The target is a lysozyme from Gammaproteobacteria, possibly a single domain of it.

Target sequence: MSHAKKISNDFAPGPELYVRVRQGFVGQDSSLNRWCIENGVNRHSAMSCLKGVWNGPKGRALRQKIIEASGISN

Starting nanobody, numbered sequentially along the chain: EVQLVESGGGLVQPGGSLRLSCAASGRTSSIDEAGWFRQAPGKGRELVASINIRSGSTYYPDSVEGRFTISRDNAKRMVYLQMNSLRAEDTAVYYCAAIVDLDYTDEYQYWGQGTQVTVSS

Predicted structure:
């Protein structure tokens, strides 16, 4: 069954989102760090945007991309 | 086992530039990531730049974005921090740090001794 991905606005940035995203990648037998390497993303940029430290337009866009890749549901 | 030695610190006037170098020795082929941290008196240690050694991807916090540039020379086993438009608040001890095996840890395992950067008129 295909998923309509409802993203970002249902996941507040913060330490909890960062944990949820990492759990999502573990559920895919992968990791956030591996995804970052494969996609040319620095892991500190990923962490910063997920925790909400980086919250400008580019940071919000990266957050949405990572949430989608992690497969977590709203 | 990895050893890191920083150099290039010193006294510089506001608006000036300084280039820090970090020489790595030992089992350097296993280094996945390098970073530069700084610690001002009475403050915690703060990441100011990181680079993934294989992909070249970089990160800078807002406080230094556009002014600092991290780079590496894998053949020379060097990591650099170019610091431009320096301000008094950049005064700190600067540390080079490295991670081997990023798949298993997010924590920097190896640290240099630090090099002092002082921005003062």
């Amino acid at each position: 069954m295909s998923h309509a991905k409802k993203i970002s606005n249902d996941f507040a940035p913060g330490p909890e989102l960062y944990v949820r995203v990492r759990q999502g990648f573990v559920g895919q037998d992968s990791s956030l760090n591996r995804w970052c390497i494969e996609n040319g993303v620095n892991r500190h940029s990923a962490m910063s945007c997920l925790k909400g430290v980086w919250n400008g337009p580019k940071g919000r866009a990266l957050r949405q991309k990572i949430i989608e890749a992690s497969g977590i549901s709203n | 086992e990895v050893q890191l030695v920083e150099s290039g610190g010193g006294l510089v006037q506001p608006g000036g530039s300084l280039r820090l170098s970090c020489a790595a020795s030992g089992r350097t082929s296993s280094i996945d990531e390098a970073g530069w941290f700084r610690q001002a008196p009475g403050k915690g240690r703060e990441l100011v730049a990181s680079i993934n050694i294989r992909s070249g991807s970089t990160y800078y916090p807002d406080s230094v974005e556009g002014r600092f540039t991290i780079s590496r020379d894998n053949a020379k086993r060097m990591v650099y921090l170019q610091m431009n438009s320096l301000r008094a608040e950049d005064t700190a001890v600067y540390y080079c740090a490295a991670i081997v095996d990023l798949d298993y840890t997010d924590e920097y395992q190896y640290w240099g001794q630090g090099t002092q950067v002082t921005v003062s008129s």

Every structure and effect described here comes from a computed prediction of the interface, not from a measurement.

Is it true that the Y108R variant is predicted to bind less tightly than the starting design, our template? True, and by a wide margin. In the template, Tyr108 of the binder's CDR3 rests against the target's His44. With arginine there, the complex cannot be modelled with confidence. The substitution trades an aromatic ring for a flexible, positive side chain, which probably suits this histidine poorly.

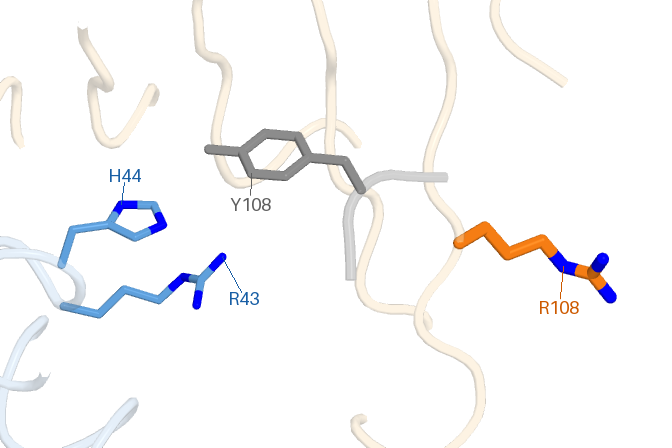
Y108R is overlaid on the template's pose near target Arg43 and His44, with the old side chain in gray, the new one in orange and target residues in blue. These views use one predicted model apiece and draw its polar contacts as dashes; the text follows the consensus of the predictions, so the two can differ.

Which way does predicted binding move in the E33L variant? Sharply downward. The binder's Glu33, in CDR1, lies against the target's Arg43 and forms a salt bridge with it. Leucine offers a nonpolar surface but cannot pair with a charge, a likely reason that no reliable pose emerges.

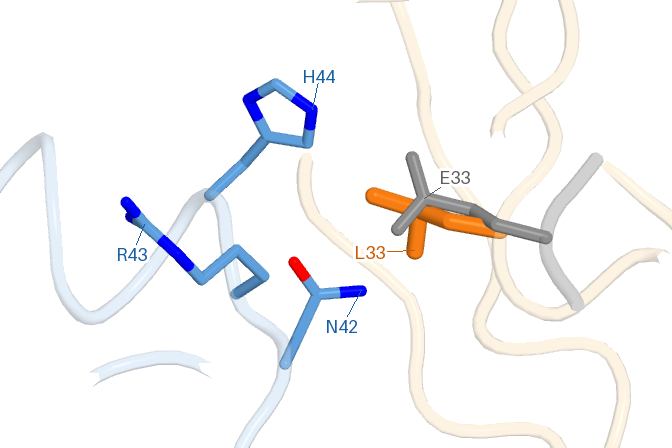
E33L is shown with target Asn42, Arg43 and His44.

If we make E33D, do we lose predicted affinity? Yes, it falls, though less than with leucine. Aspartate keeps the negative charge but is one carbon shorter, and the variant's placement on the target is uncertain. The salt bridge to Arg43 may need the full reach of glutamate.

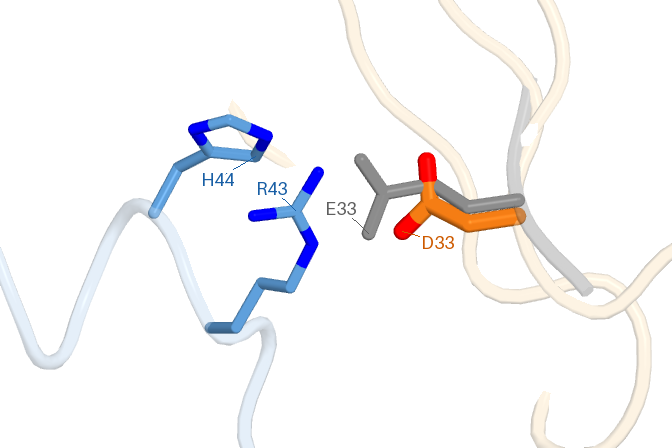
E33D is shown with target Arg43 and His44.

True or false: should the E33Y variant bind less tightly than the template in the model? True, far less tightly. Tyrosine can stack against an arginine in some settings, but here it yields no dependable complex. A neutral ring appears to be a poor replacement for the acid that pairs with the target's Arg43.

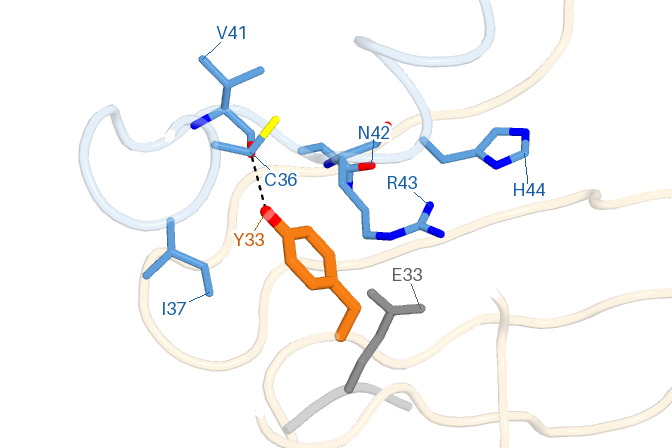
E33Y is shown with target Cys36, Ile37 and Val41 through His44.

In which direction, if any, does E33P shift computed binding? Steeply downward. Proline has neither the charge nor the length to bridge to the target's Arg43, and its ring restricts the backbone, which could reshape CDR1. The model is too uncertain to separate these effects.

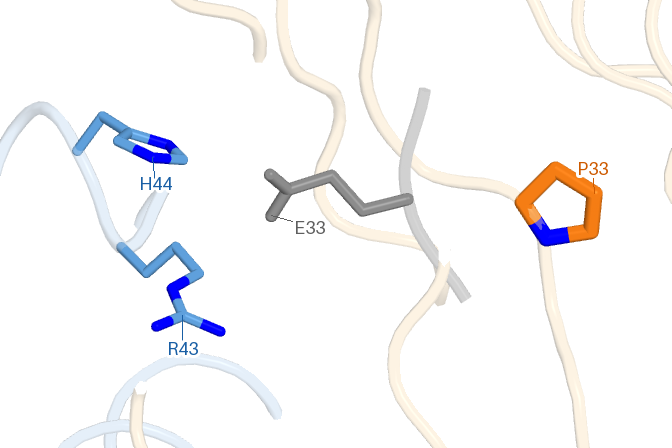
E33P is shown with target Arg43 and His44.

Does E33W cost us predicted affinity? Yes, a great deal. Tryptophan is bulky and uncharged, and it too leaves the binder without a convincing pose. Every neutral replacement for Glu33 fares worse than aspartate, suggesting that the target's Arg43 needs a negative partner first and the proper reach second. The template keeps its glutamate.

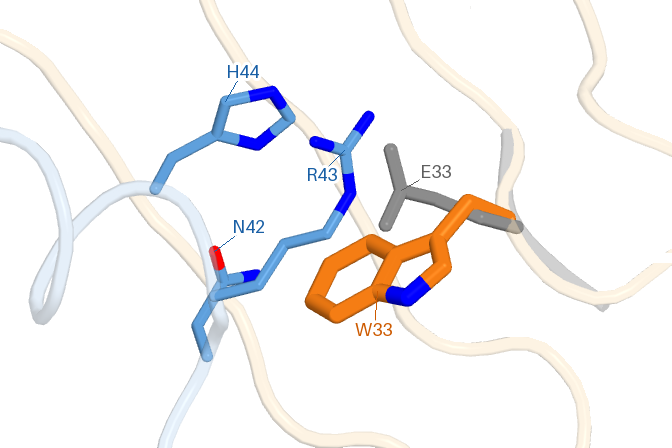
E33W is overlaid on the template's pose near target Asn42, Arg43 and His44.

Is it true that the N52E variant is expected to bind less tightly than the template? True, it is modelled as weaker. The binder's Asn52, in CDR2, only grazes the target's Ile37 and Asn42, so there is little direct contact to lose, yet the variant has no well-defined pose. One possibility is that a carboxylate, which prefers water, sits badly beside the nonpolar Ile37.

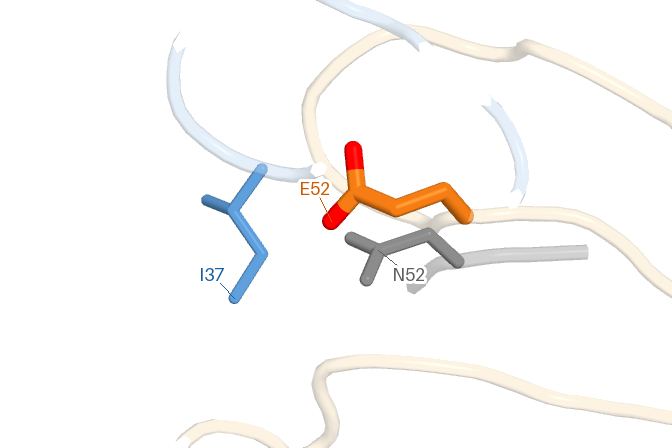
N52E is shown with target Ile37.

For the Y59T variant, does modelled binding go up, go down or hold steady? It goes down a long way. The binder's Tyr59, in CDR2, spreads across the target's Asn42, His44 and Ser45. Threonine retains a hydroxyl but is probably too short to cover that surface, and the prediction does not settle on a trustworthy arrangement.

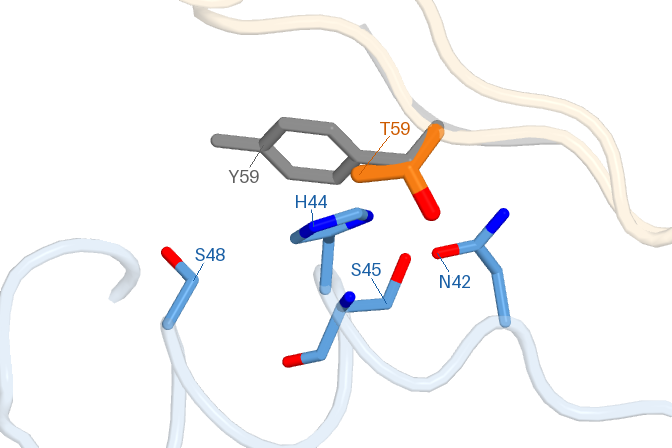
Y59T is overlaid on the template's pose near target Asn42, His44, Ser45 and Ser48.

If we make Y108G, does predicted affinity suffer? Yes, severely. Glycine removes the side chain that lies against the target's His44 and also loosens the CDR3 backbone. As with arginine, the docking is unreliable. Since both a long side chain and none at all do badly, the tyrosine ring itself may matter, whether for contact or for the shape of the loop.

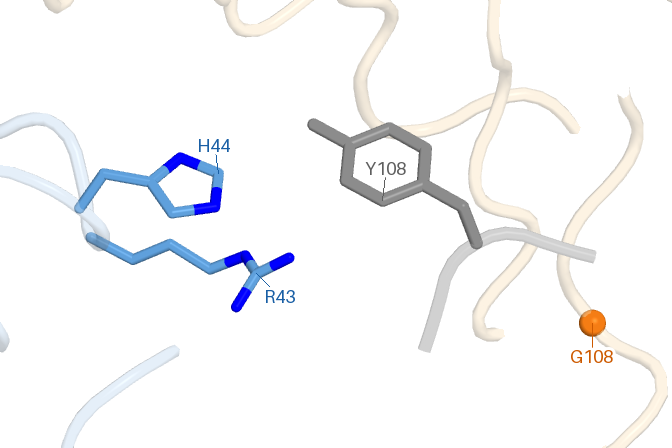
Y108G is overlaid on the template's pose near target Arg43 and His44.

True or false: is the L102K variant a weaker predicted binder than the template? True, it is weaker. The binder's Leu102, in CDR3, nestles against the target's Asn33 and Arg43 and makes a backbone hydrogen bond with Asn33. Lysine would bring a positive charge close to Arg43. Repulsion is a plausible cause, though the variant's pose is too doubtful to confirm it.

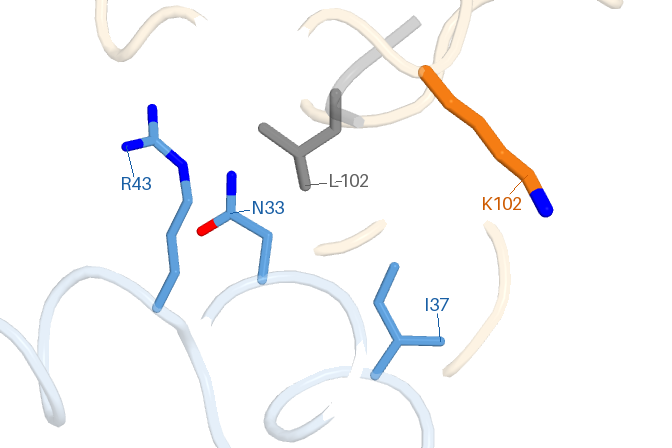
L102K is overlaid on the template's pose near target Asn33, Ile37 and Arg43.

Which way does Y59S take computed binding? Far downward. Serine is smaller still than threonine, and again no credible complex forms in the model. A hydroxyl close to the backbone seems unable to stand in for a ring that reaches the target's Asn42, His44 and Ser45.

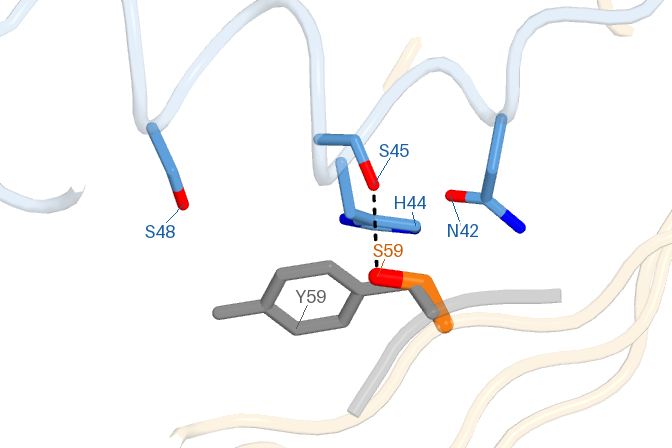
Y59S is shown with target Asn42, His44, Ser45 and Ser48.

Would we expect to lose affinity with Y59N? Yes, although the predicted loss is milder than with serine or threonine. The pose remains uncertain. Asparagine's flat amide might cover a little of the target surface that the ring occupies, but all three small polar replacements fall short, and Tyr59 stays in the binder.

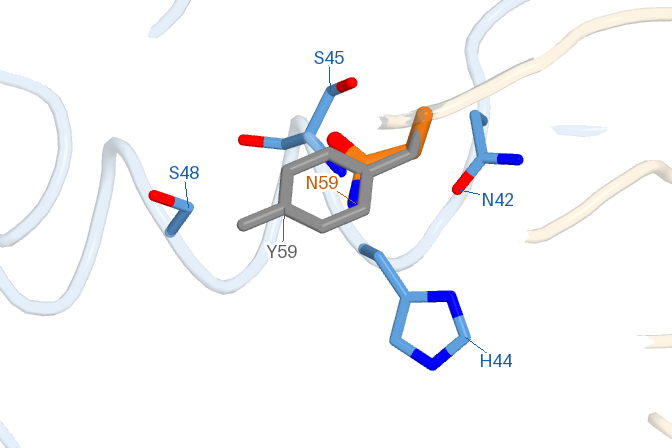
Y59N is overlaid on the template's pose near target Asn42, His44, Ser45 and Ser48.

Is it true that the S57R variant binds less tightly than the template in the prediction? True, binding weakens. The binder's Ser57, in CDR2, sits against a target loop at Asn42 and shares a backbone hydrogen bond with that residue. Arginine gives no clear binding arrangement, perhaps because a long, charged side chain is hard to fit where the chains approach so closely.

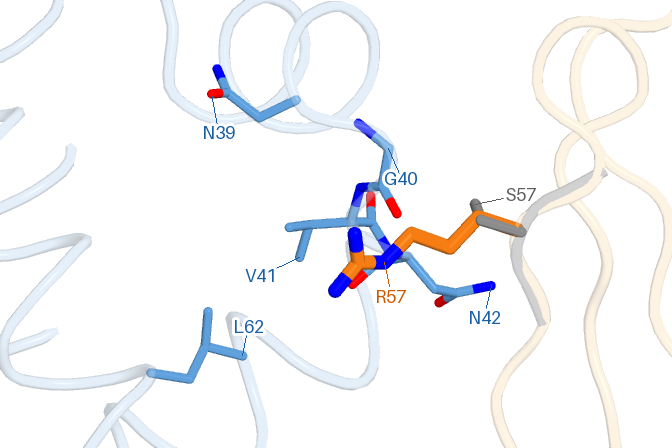
S57R is overlaid on the template's pose near target Asn39 through Asn42 and Leu62.

In which direction, if any, does S57A move predicted binding? Upward: it improves. Ala57 keeps both the backbone hydrogen bond and the packing with the target's Asn42, and now also touches Val41. The serine hydroxyl appears dispensable, and a small nonpolar group seems a better neighbor for the valine. This variant becomes the template.

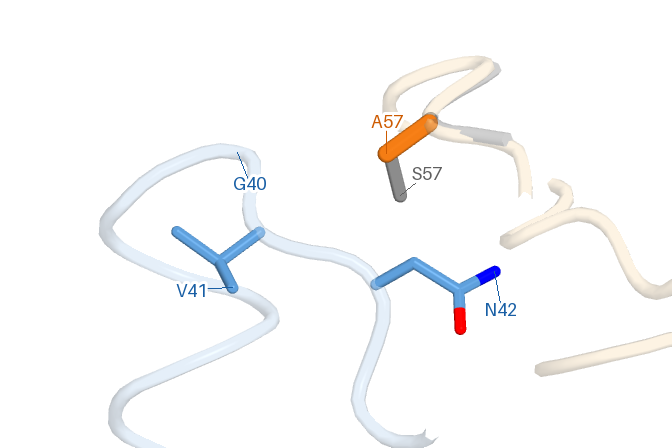
S57A is shown with target Gly40, Val41 and Asn42.

If we make D106N in the new template, do we lose computed affinity? No, it stays about the same. The binder's Asp106, in CDR3, forms salt bridges with the target's Arg22 and Arg43, a hydrogen bond with Asn33 and a backbone hydrogen bond with Arg43. Asparagine gives up the salt bridges but keeps the other bonds, and it adds hydrogen bonding and packing with Arg43. These may offset the missing charge. With no clear gain, the template retains Asp106.

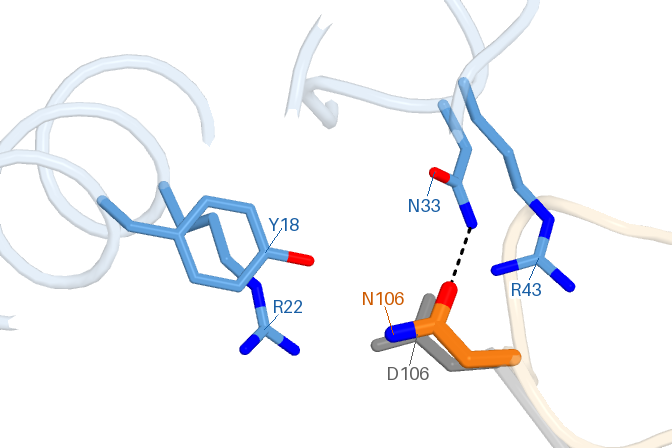
D106N is shown with target Tyr18, Arg22, Asn33 and Arg43.

True or false: is the L102Q variant predicted to bind less tightly than the template? True, it binds less tightly. In the current template, Leu102 touches the target's Ile37 as well as Asn33 and Arg43. Glutamine meets the same residues and keeps the backbone hydrogen bond with Asn33, so the contacts alone do not explain the decline. Taken with the lysine result, it suggests that this spot prefers a nonpolar side chain.

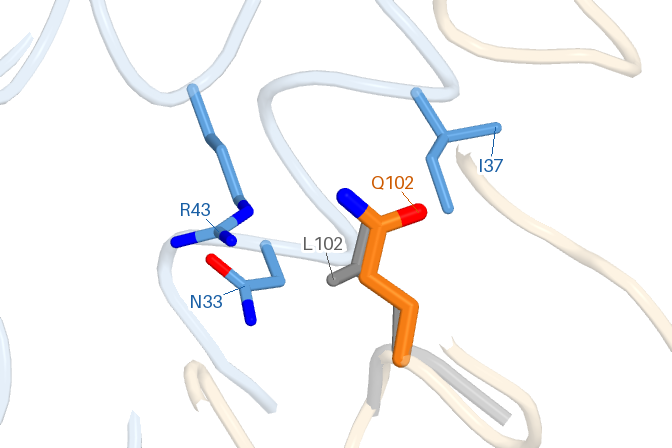
L102Q is shown with target Asn33, Ile37 and Arg43.

For the N52M variant, does modelled binding rise, fall or stay level? It rises. Where the binder's Asn52 only brushes the target's Ile37 and Asn42, methionine packs against both, and the binder's nearby Ser55 comes to rest on the target's Gly40. A flexible, nonpolar side chain probably suits the surface of Ile37, which would also account for the poor showing of glutamate. The substitution is carried forward.

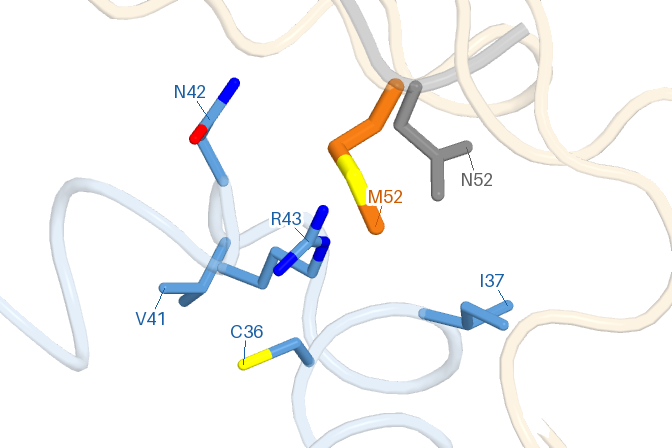
N52M is shown with target Cys36, Ile37, Val41, Asn42 and Arg43.

The best design overall carries S57A and N52M, both in CDR2. Its predicted binding is far better than that of the starting nanobody, though the modelled interface is only moderately certain.

Final sequence: EVQLVESGGGLVQPGGSLRLSCAASGRTSSIDEAGWFRQAPGKGRELVASIMIRSGATYYPDSVEGRFTISRDNAKRMVYLQMNSLRAEDTAVYYCAAIVDLDYTDEYQYWGQGTQVTVSS

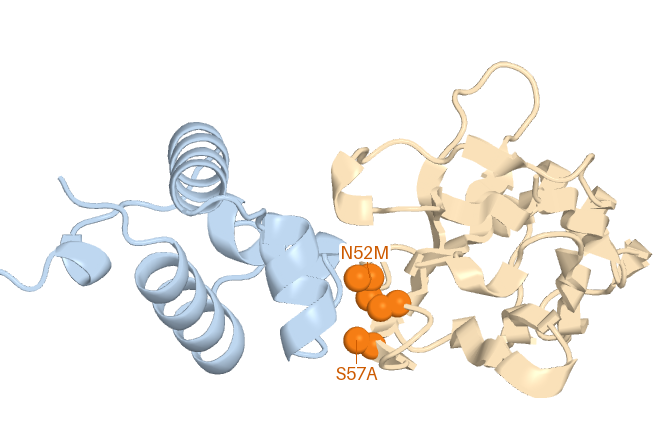
The whole final complex is shown with the target in pale blue, the binder in pale orange and the substituted side chains, Met52 and Ala57, as orange spheres.

The predictions favor a binder that meets the target's arginines with acidic or hydrogen-bonding groups. The binder's Glu33 is the demanding case, since its pairing with the target's Arg43 seems to need both charge and length. Position 106 is more forgiving and accepts aspartate or asparagine. In the final model, Asp106 keeps its salt bridge to Arg22 and its hydrogen bonds to Asn33 and Arg43. The binder's Asp103 also pairs with the target's Arg34 and hydrogen bonds to Ser31, although no variant tests it.

Around the target's Ile37 and Val41, the models favor nonpolar binder side chains of suitable size: methionine at 52, alanine at 57 and leucine at 102. Near the target's Asn42 and His44, they favor the broad ring of Tyr59. Tyr108 is also worth keeping, even though its contact with His44 is not evident in the final model. The binder's Ser50 hydrogen bonds to Asn42 and His44 and its framework Leu47 lies against His44, but both are untested.

The changes to avoid in the binder, according to these predictions, are shortening or neutralizing Glu33, shrinking either tyrosine, making position 102 polar, and placing glutamate at 52 or a positive side chain at 57, 102 or 108.